The target is a DUF6809 family protein from Paenibacillaceae, possibly just one domain of it. The site is a largely hydrophobic surface formed by helices and an adjoining loop, and the binder is a 77-residue, three-helix miniprotein.

Target sequence: MTNKISKPSNASKVSRVSIIEELYNDNLYPSARIVSKDPNYRETGGKINDLMAEWKAKLTQEDYDKLVELLDYHHSMHDMDTAASFAYGFKLGASIMLEVFEGQGDLIRPRNE

Starting binder: SVYDEAKKLMKKAVDGSLSPEEVMESAKKIYKKYKAAKEKAEEEGDEEELSELAKAEMMLLALAAYYKYYNYFANNN

All structures and binding verdicts here come from computation, with no experiment behind them. Each step modifies the best design so far and is compared with it. Residues belong to the binder unless labelled as the target's.

The first step is Lys11→Phe/Tyr31→Asp. Lys11 lies against target Leu98 and forms a salt bridge with target Glu102, while Tyr31 covers target Ile20 and Tyr24. The variant underperforms in silico and cannot be placed reliably. Losing the charge pair or putting a carboxylate against a hydrophobic patch could each be responsible.

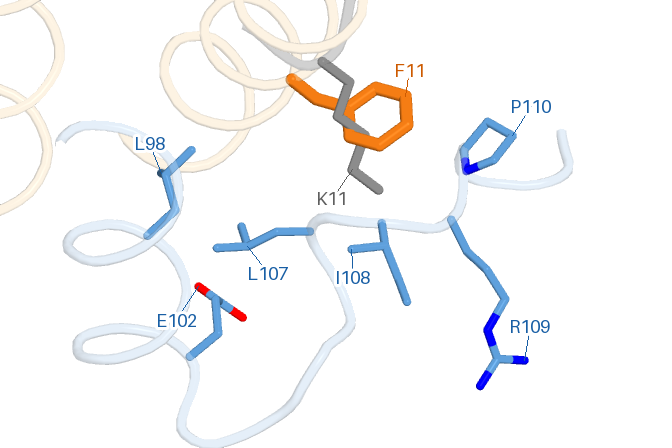
Lys11→Phe near target Leu98 and Glu102, with the old side chain gray, the new one orange and target residues blue. In every panel, a dashed line is a polar contact in that particular model; the text follows the consensus of the predictions, so the two can differ.

Tyr69→Ile changes a third-helix residue that contacts target Pro30, Ile34 and Phe86. Predicted affinity is lower, and the binding mode becomes uncertain. Isoleucine is hydrophobic too, so the ring's reach and flat shape probably matter.

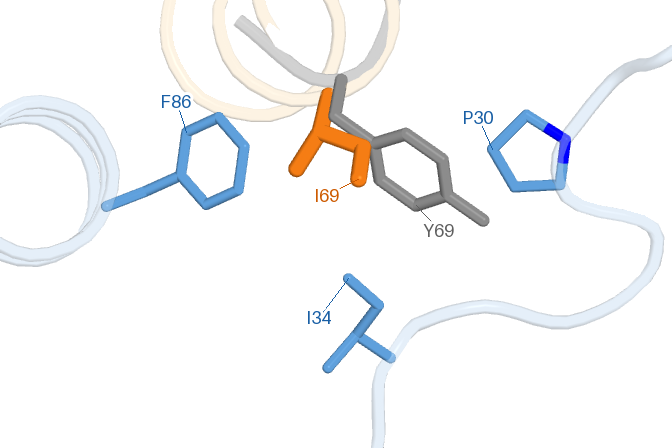
Tyr69→Ile with target Pro30, Ile34 and Phe86.

Val14→Ala trims a first-helix side chain resting on target Ala94. By the model, this design is less likely to bind, and no dependable complex emerges. Target alanine offers little side chain of its own, so the binder may need to supply the bulk.

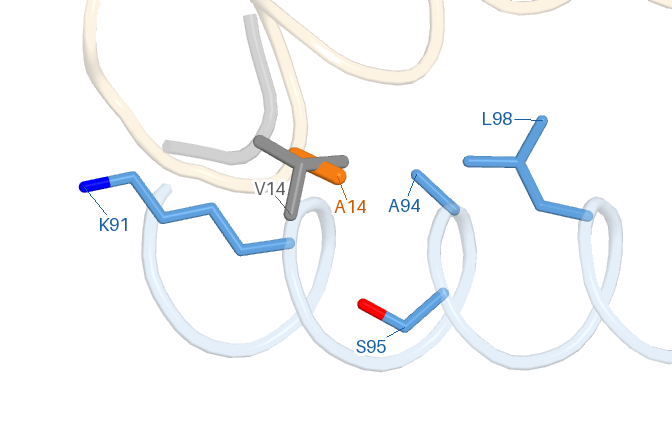
Val14→Ala with target Ala94 and Leu98.

Next comes Val14→His/Glu57→Trp/Leu60→Ile/Asn77→Tyr. Besides Val14's contact, this affects Leu60, which meets target Ile20 and Tyr24 and makes a backbone hydrogen bond to the latter. Glu57 only grazes target Ile20, and Asn77 target His75 and Asp79. The variant underperforms in silico, leaving no trustworthy structure from which to assign blame.

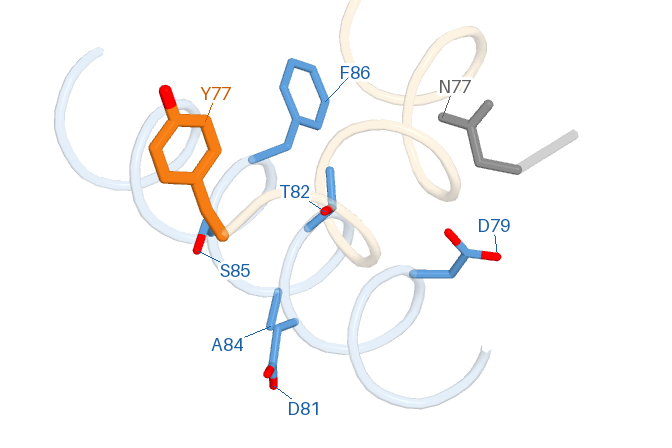
Asn77→Tyr, overlaid on the earlier pose, near target Asp79 and Thr82.

In Val14→Leu/Tyr34→Val/Ala64→Leu/Lys68→Arg, Val14 changes again, along with Tyr34, which brushes target Ile20. Ala64 sits against target Leu23 and Tyr24, and Lys68 contacts target Leu23 and Pro30 while pairing with target Asp26. Predicted affinity drops and the placement is unreliable. Crowding at position 64 is one untested possibility.

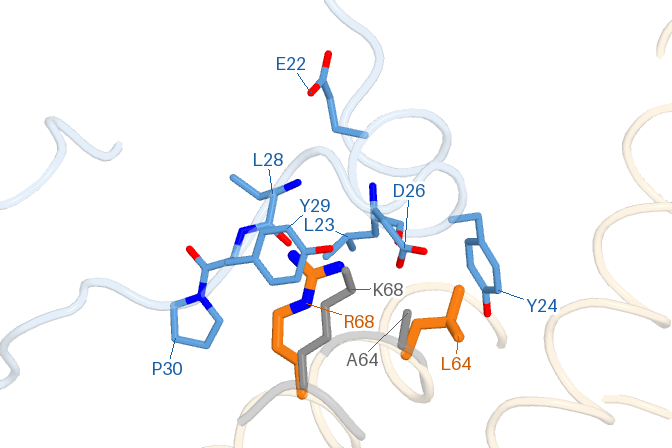
Lys68→Arg/Ala64→Leu, overlaid on the earlier pose, with target Leu23, Tyr24, Asp26 and Pro30.

Val14→Ala/Tyr66→Phe shortens the contact with target Ala94 and removes the hydroxyl from a ring lying on target Ala87 and Phe90. The design is less likely to bind, by the model, which again cannot settle on a pose. Ala14 does that alone, so we learn little about Phe66.

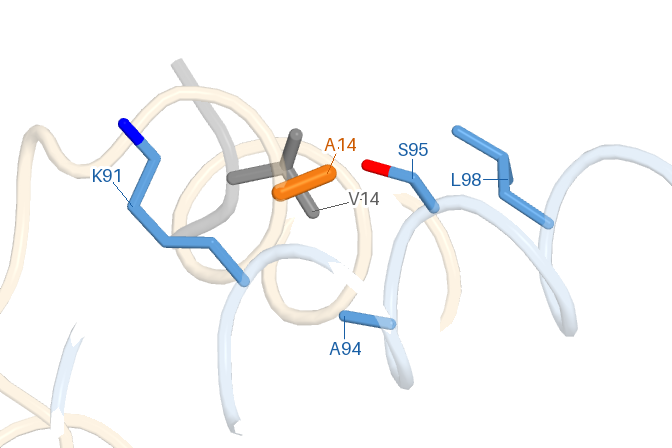
Val14→Ala with target Lys91, Ala94, Ser95 and Leu98.

Leu61→Ile reshapes a third-helix side chain touching target Ile19 and Ile20. The modelled interface improves, making this the best design so far. Ile61 contacts target Ile20 and Leu23, and Tyr34 now settles against target Ile20. Size and hydrophobicity are unchanged, so the branching likely fits this patch better.

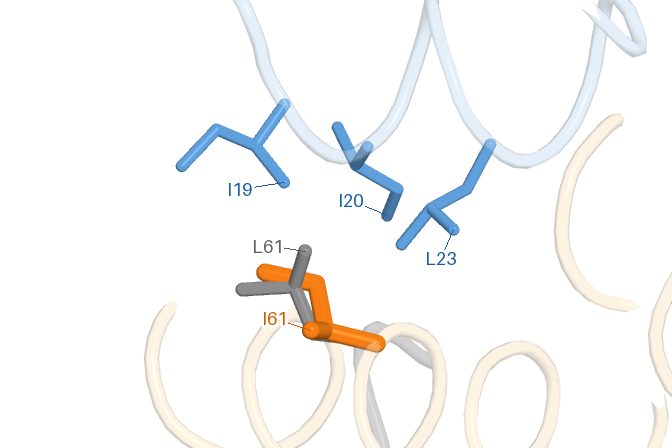
Leu61→Ile with target Ile19, Ile20 and Leu23.

Ala27→Gly/Ala74→Arg alters a second-helix contact with target Tyr24 and a marginal third-helix one with target Ala83. Predicted affinity is higher, and both replacements stay. Gly27 hardly reaches the target, while Arg74 lies along target Met80 and Ala83. Arginine's long hydrocarbon stem may extend the interface, though its effect is not isolated.

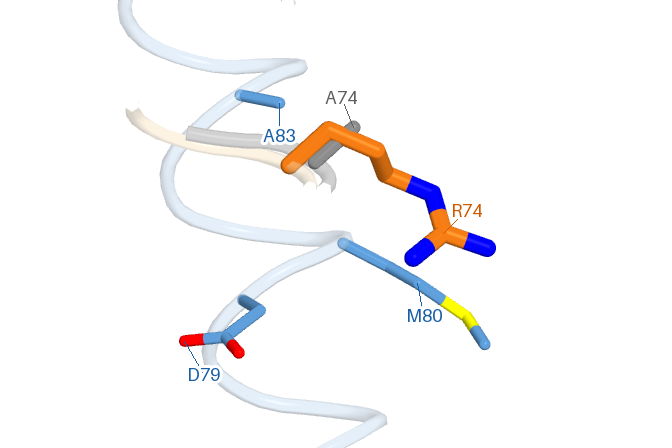
Ala74→Arg with target Asp79, Met80 and Ala83.

Ile61→Phe/Phe73→Tyr enlarges the residue on target Ile20 and Leu23 and adds a hydroxyl to the ring among target Ile34, Thr82, Ala83 and Phe86. This underperforms badly in silico. Both keep their partners, and Phe61 adds target Ile19, but Tyr34 and Leu60 lose target Ile20. The bulkier Phe61 may displace its neighbours, or the hydroxyl may be awkward to bury.

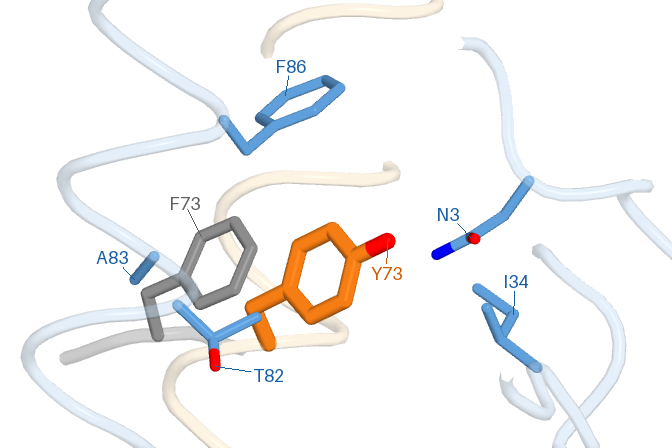
Phe73→Tyr with target Ile34, Thr82, Ala83 and Phe86.

The following step is Tyr3→Phe/Lys7→Tyr/Leu63→Met/Ala65→Asn. Tyr3 touches target Phe101, and Lys7 touches target Leu98 and forms a salt bridge with target Glu102. Leu63 skims target Tyr24 and Phe90, and Ala65 target Phe86. The design outperforms in silico, so all four carry forward.

Tyr7 spans target Leu98, Phe101 and Glu102 and hydrogen-bonds to the backbone of that leucine. Asn65 reaches target Leu23, while Phe3 and Met63 behave like their predecessors. Both Lys7's and Lys11's salt bridges to target Glu102 disappear, suggesting that broader packing can outweigh exposed charge pairs.

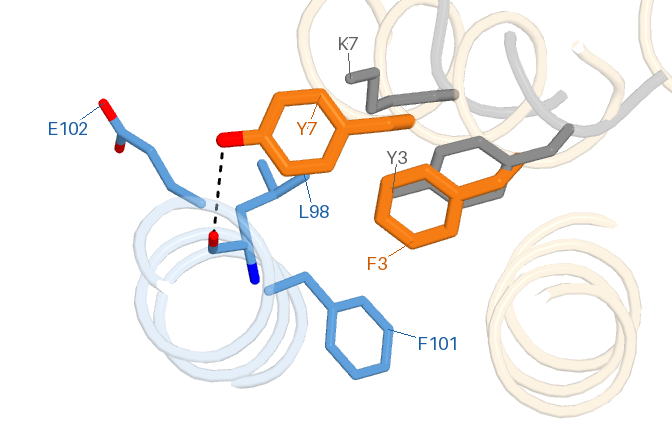
Lys7→Tyr/Tyr3→Phe with target Leu98, Phe101 and Glu102.

Glu52→Arg/Tyr69→Trp/Tyr70→Lys/Phe73→His changes a residue grazing target Ile108 and the aromatic cluster around target Phe86, where Tyr70 also covers target Ala83 and Ala87. The modelled interface deteriorates. Arg52 reaches target Gly105, but Trp69 loses target Ile34, Lys70 makes no stable contact, and His73 only brushes target Ser31. Polar side chains probably cover this hydrophobic patch poorly.

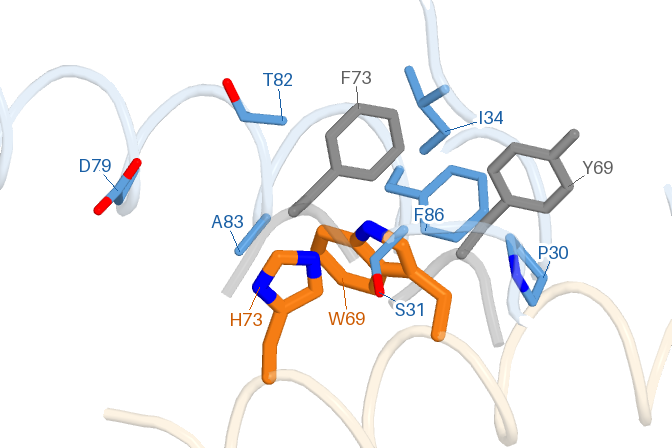
Tyr69→Trp/Phe73→His with target Pro30, Ser31, Ile34 and Phe86.

Lys55→Leu/Tyr66→Leu replaces a lysine that lies on target Phe101 and hydrogen-bonds to target Gln104, plus the ring on target Ala87 and Phe90. Predicted affinity is far lower, with no reliable placement. Leucine supplies neither the hydrogen bond nor a flat ring, and either loss could matter.

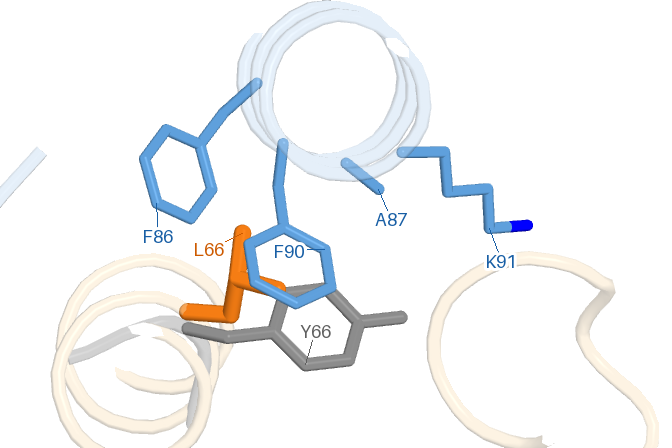
Tyr66→Leu, overlaid on the earlier pose, with target Ala87 and Phe90.

Tyr7→Val/Tyr66→Phe changes the tyrosine spanning target Leu98, Phe101 and Glu102 and the one on target Ala87 and Phe90. The result is less likely to bind, by the model. Phe66 keeps its partners, whereas Val7 loses the hydrogen bond and most of the packing, making it the likelier cause. Lys11's restored salt bridge does not make up the difference.

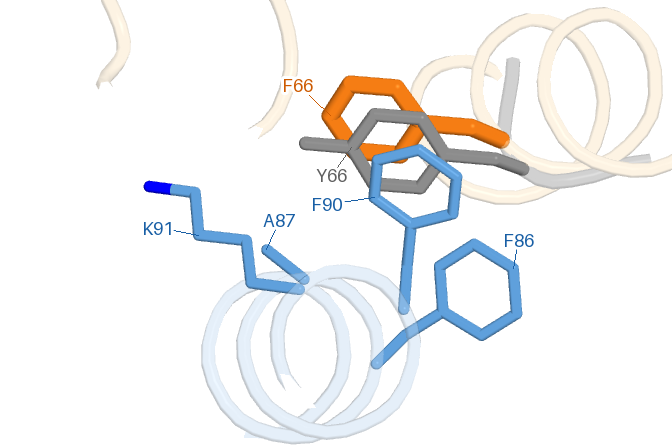
Tyr66→Phe with target Ala87 and Phe90.

Met24→Tyr/Ala64→Gly involves second- and third-helix residues that both touch target Tyr24, with Ala64 also meeting target Leu23. The pair outperforms in silico and is kept. The binder's new Tyr24 contacts target Tyr24 and Leu28 and hydrogen-bonds to the backbone of target Leu23. Gly64 makes a backbone hydrogen bond to target Tyr24, and Tyr67 gains target Leu28. Removing the methyl may make room for the ring, but neither replacement is tested alone.

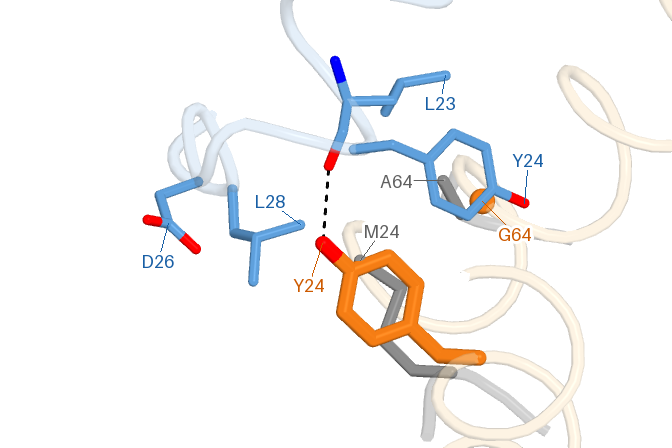
Met24→Tyr/Ala64→Gly with target Leu23, Tyr24, Asp26 and Leu28.

With Lys55→Arg/Phe73→Ser, the old contacts are target Phe101 and Gln104 for the lysine, and target Ile34, Thr82, Ala83 and Phe86 for the ring. The modelled interface deteriorates sharply. Arg55 preserves the lysine's interactions, but Ser73 no longer reaches target Ile34 or Phe86. That missing hydrophobic bulk is the more plausible explanation.

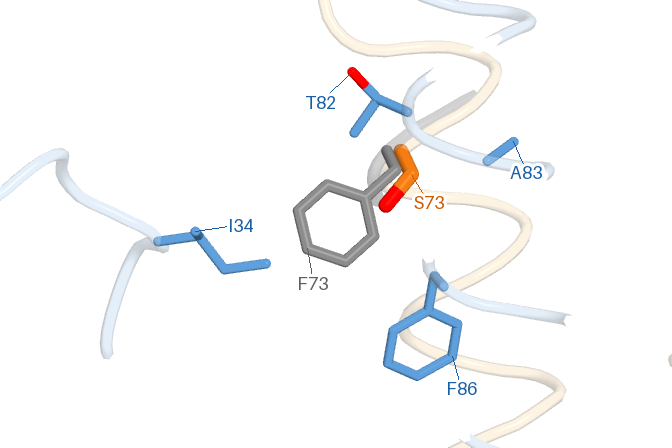
Phe73→Ser with target Ile34, Thr82, Ala83 and Phe86.

Tyr24→Val/Glu48→Tyr swaps the binder ring that engages target Leu23, Tyr24 and Leu28, along with a glutamate that has no stable partner. Predicted affinity falls. Tyr48 finds target Arg109, but Val24 retains only target Leu28. A peripheral contact apparently cannot replace the tyrosine's packing and hydrogen bond.

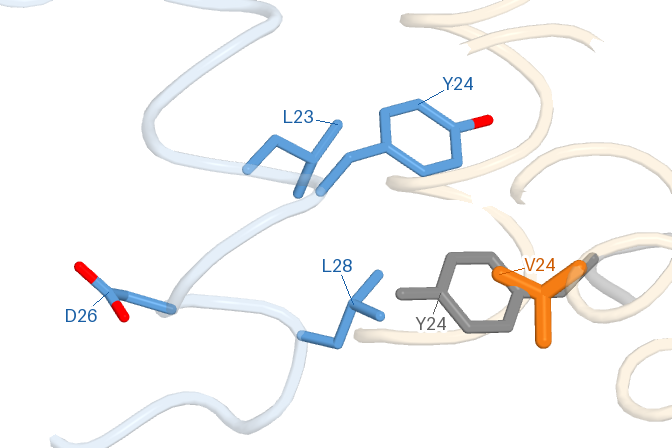
Binder Tyr24→Val with target Leu23, Tyr24 and Leu28.

Then comes Phe3→Met/Val14→Ala/Glu48→Met/Gly64→Ala. Phe3 contacts target Phe101, Gln104 and Gly105, Val14 contacts target Ala94 and Leu98, Glu48 is free, and Gly64 hydrogen-bonds to target Tyr24. This underperforms in silico. Met3 and Ala14 make only glancing contacts, Met48 stays free, and Ala64 trades the hydrogen bond for packing against target Leu23 and Tyr24. A looser first helix would fit the earlier result with Ala14 alone.

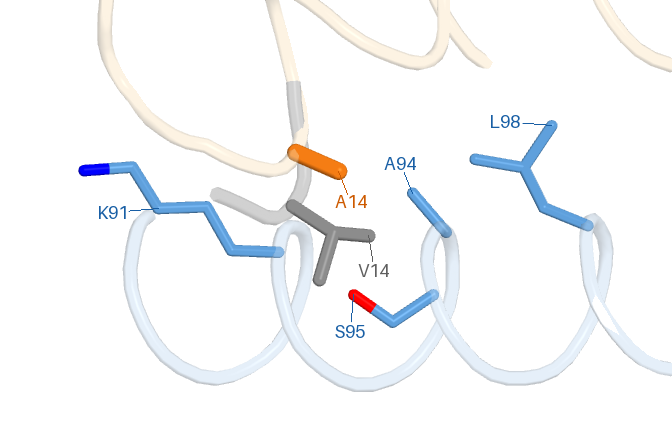
Val14→Ala with target Ala94, Ser95 and Leu98.

Met59→Ile/Tyr70→Val shortens side chains that reach target Met97 and Phe101, and target Ala83, Phe86 and Ala87, respectively. By the model, the variant is much less likely to bind. Ile59 retains only target Phe101 and Val70 only target Phe86, so both probably lack the necessary reach.

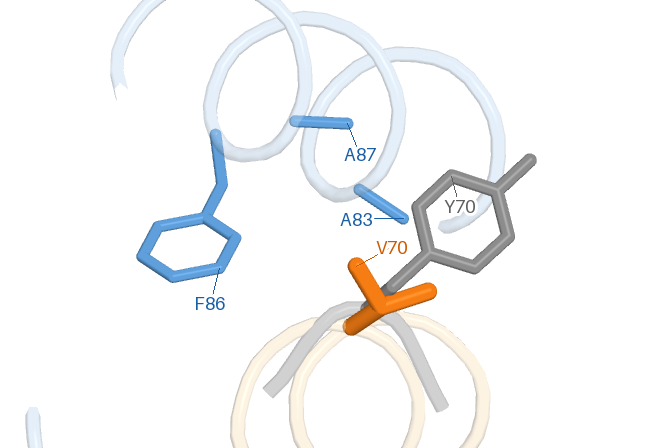
Tyr70→Val with target Ala83, Phe86 and Ala87.

The best design overall is the one produced by the Met24→Tyr/Ala64→Gly step, which also carries Tyr3→Phe/Lys7→Tyr/Ala27→Gly/Leu61→Ile/Leu63→Met/Ala65→Asn/Ala74→Arg. It far outperforms the starting binder in silico, with a confidently predicted interface.

Final binder: SVFDEAYKLMKKAVDGSLSPEEVYESGKKIYKKYKAAKEKAEEEGDEEELSELAKAEMMLIAMGNYYKYYNYFRNNN

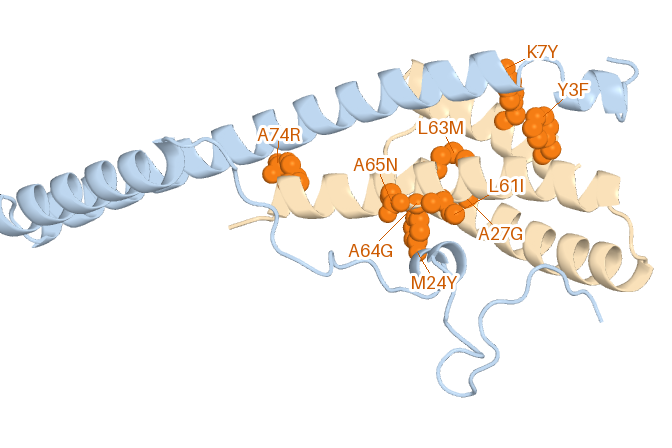
The final complex, with the target pale blue, the binder pale orange and side chains that differ from the start as orange spheres.

The predictions favor close hydrophobic coverage of three regions, although most positions are tested only in combination. Around target Ile19 to Leu28, they favor Ile61 beside Leu60, and a binder tyrosine at 24 paired with Gly64 for packing and backbone hydrogen bonds. Along target Ala94 to Gln104, they favor rings at 3 and 7, Val14, the long Met59 and a hydrogen-bond donor such as Lys55. Around target Pro30, Ile34 and Met80 to Phe90, they favor aromatics at 66, 69, 70 and 73, with Arg74 at the edge.

In these models, avoid shrinking Val14 or trading those rings for short or charged side chains, and be wary of extra bulk at 61 and 64. Salt bridges to target Glu102 appear expendable when well-fitted packing takes their place.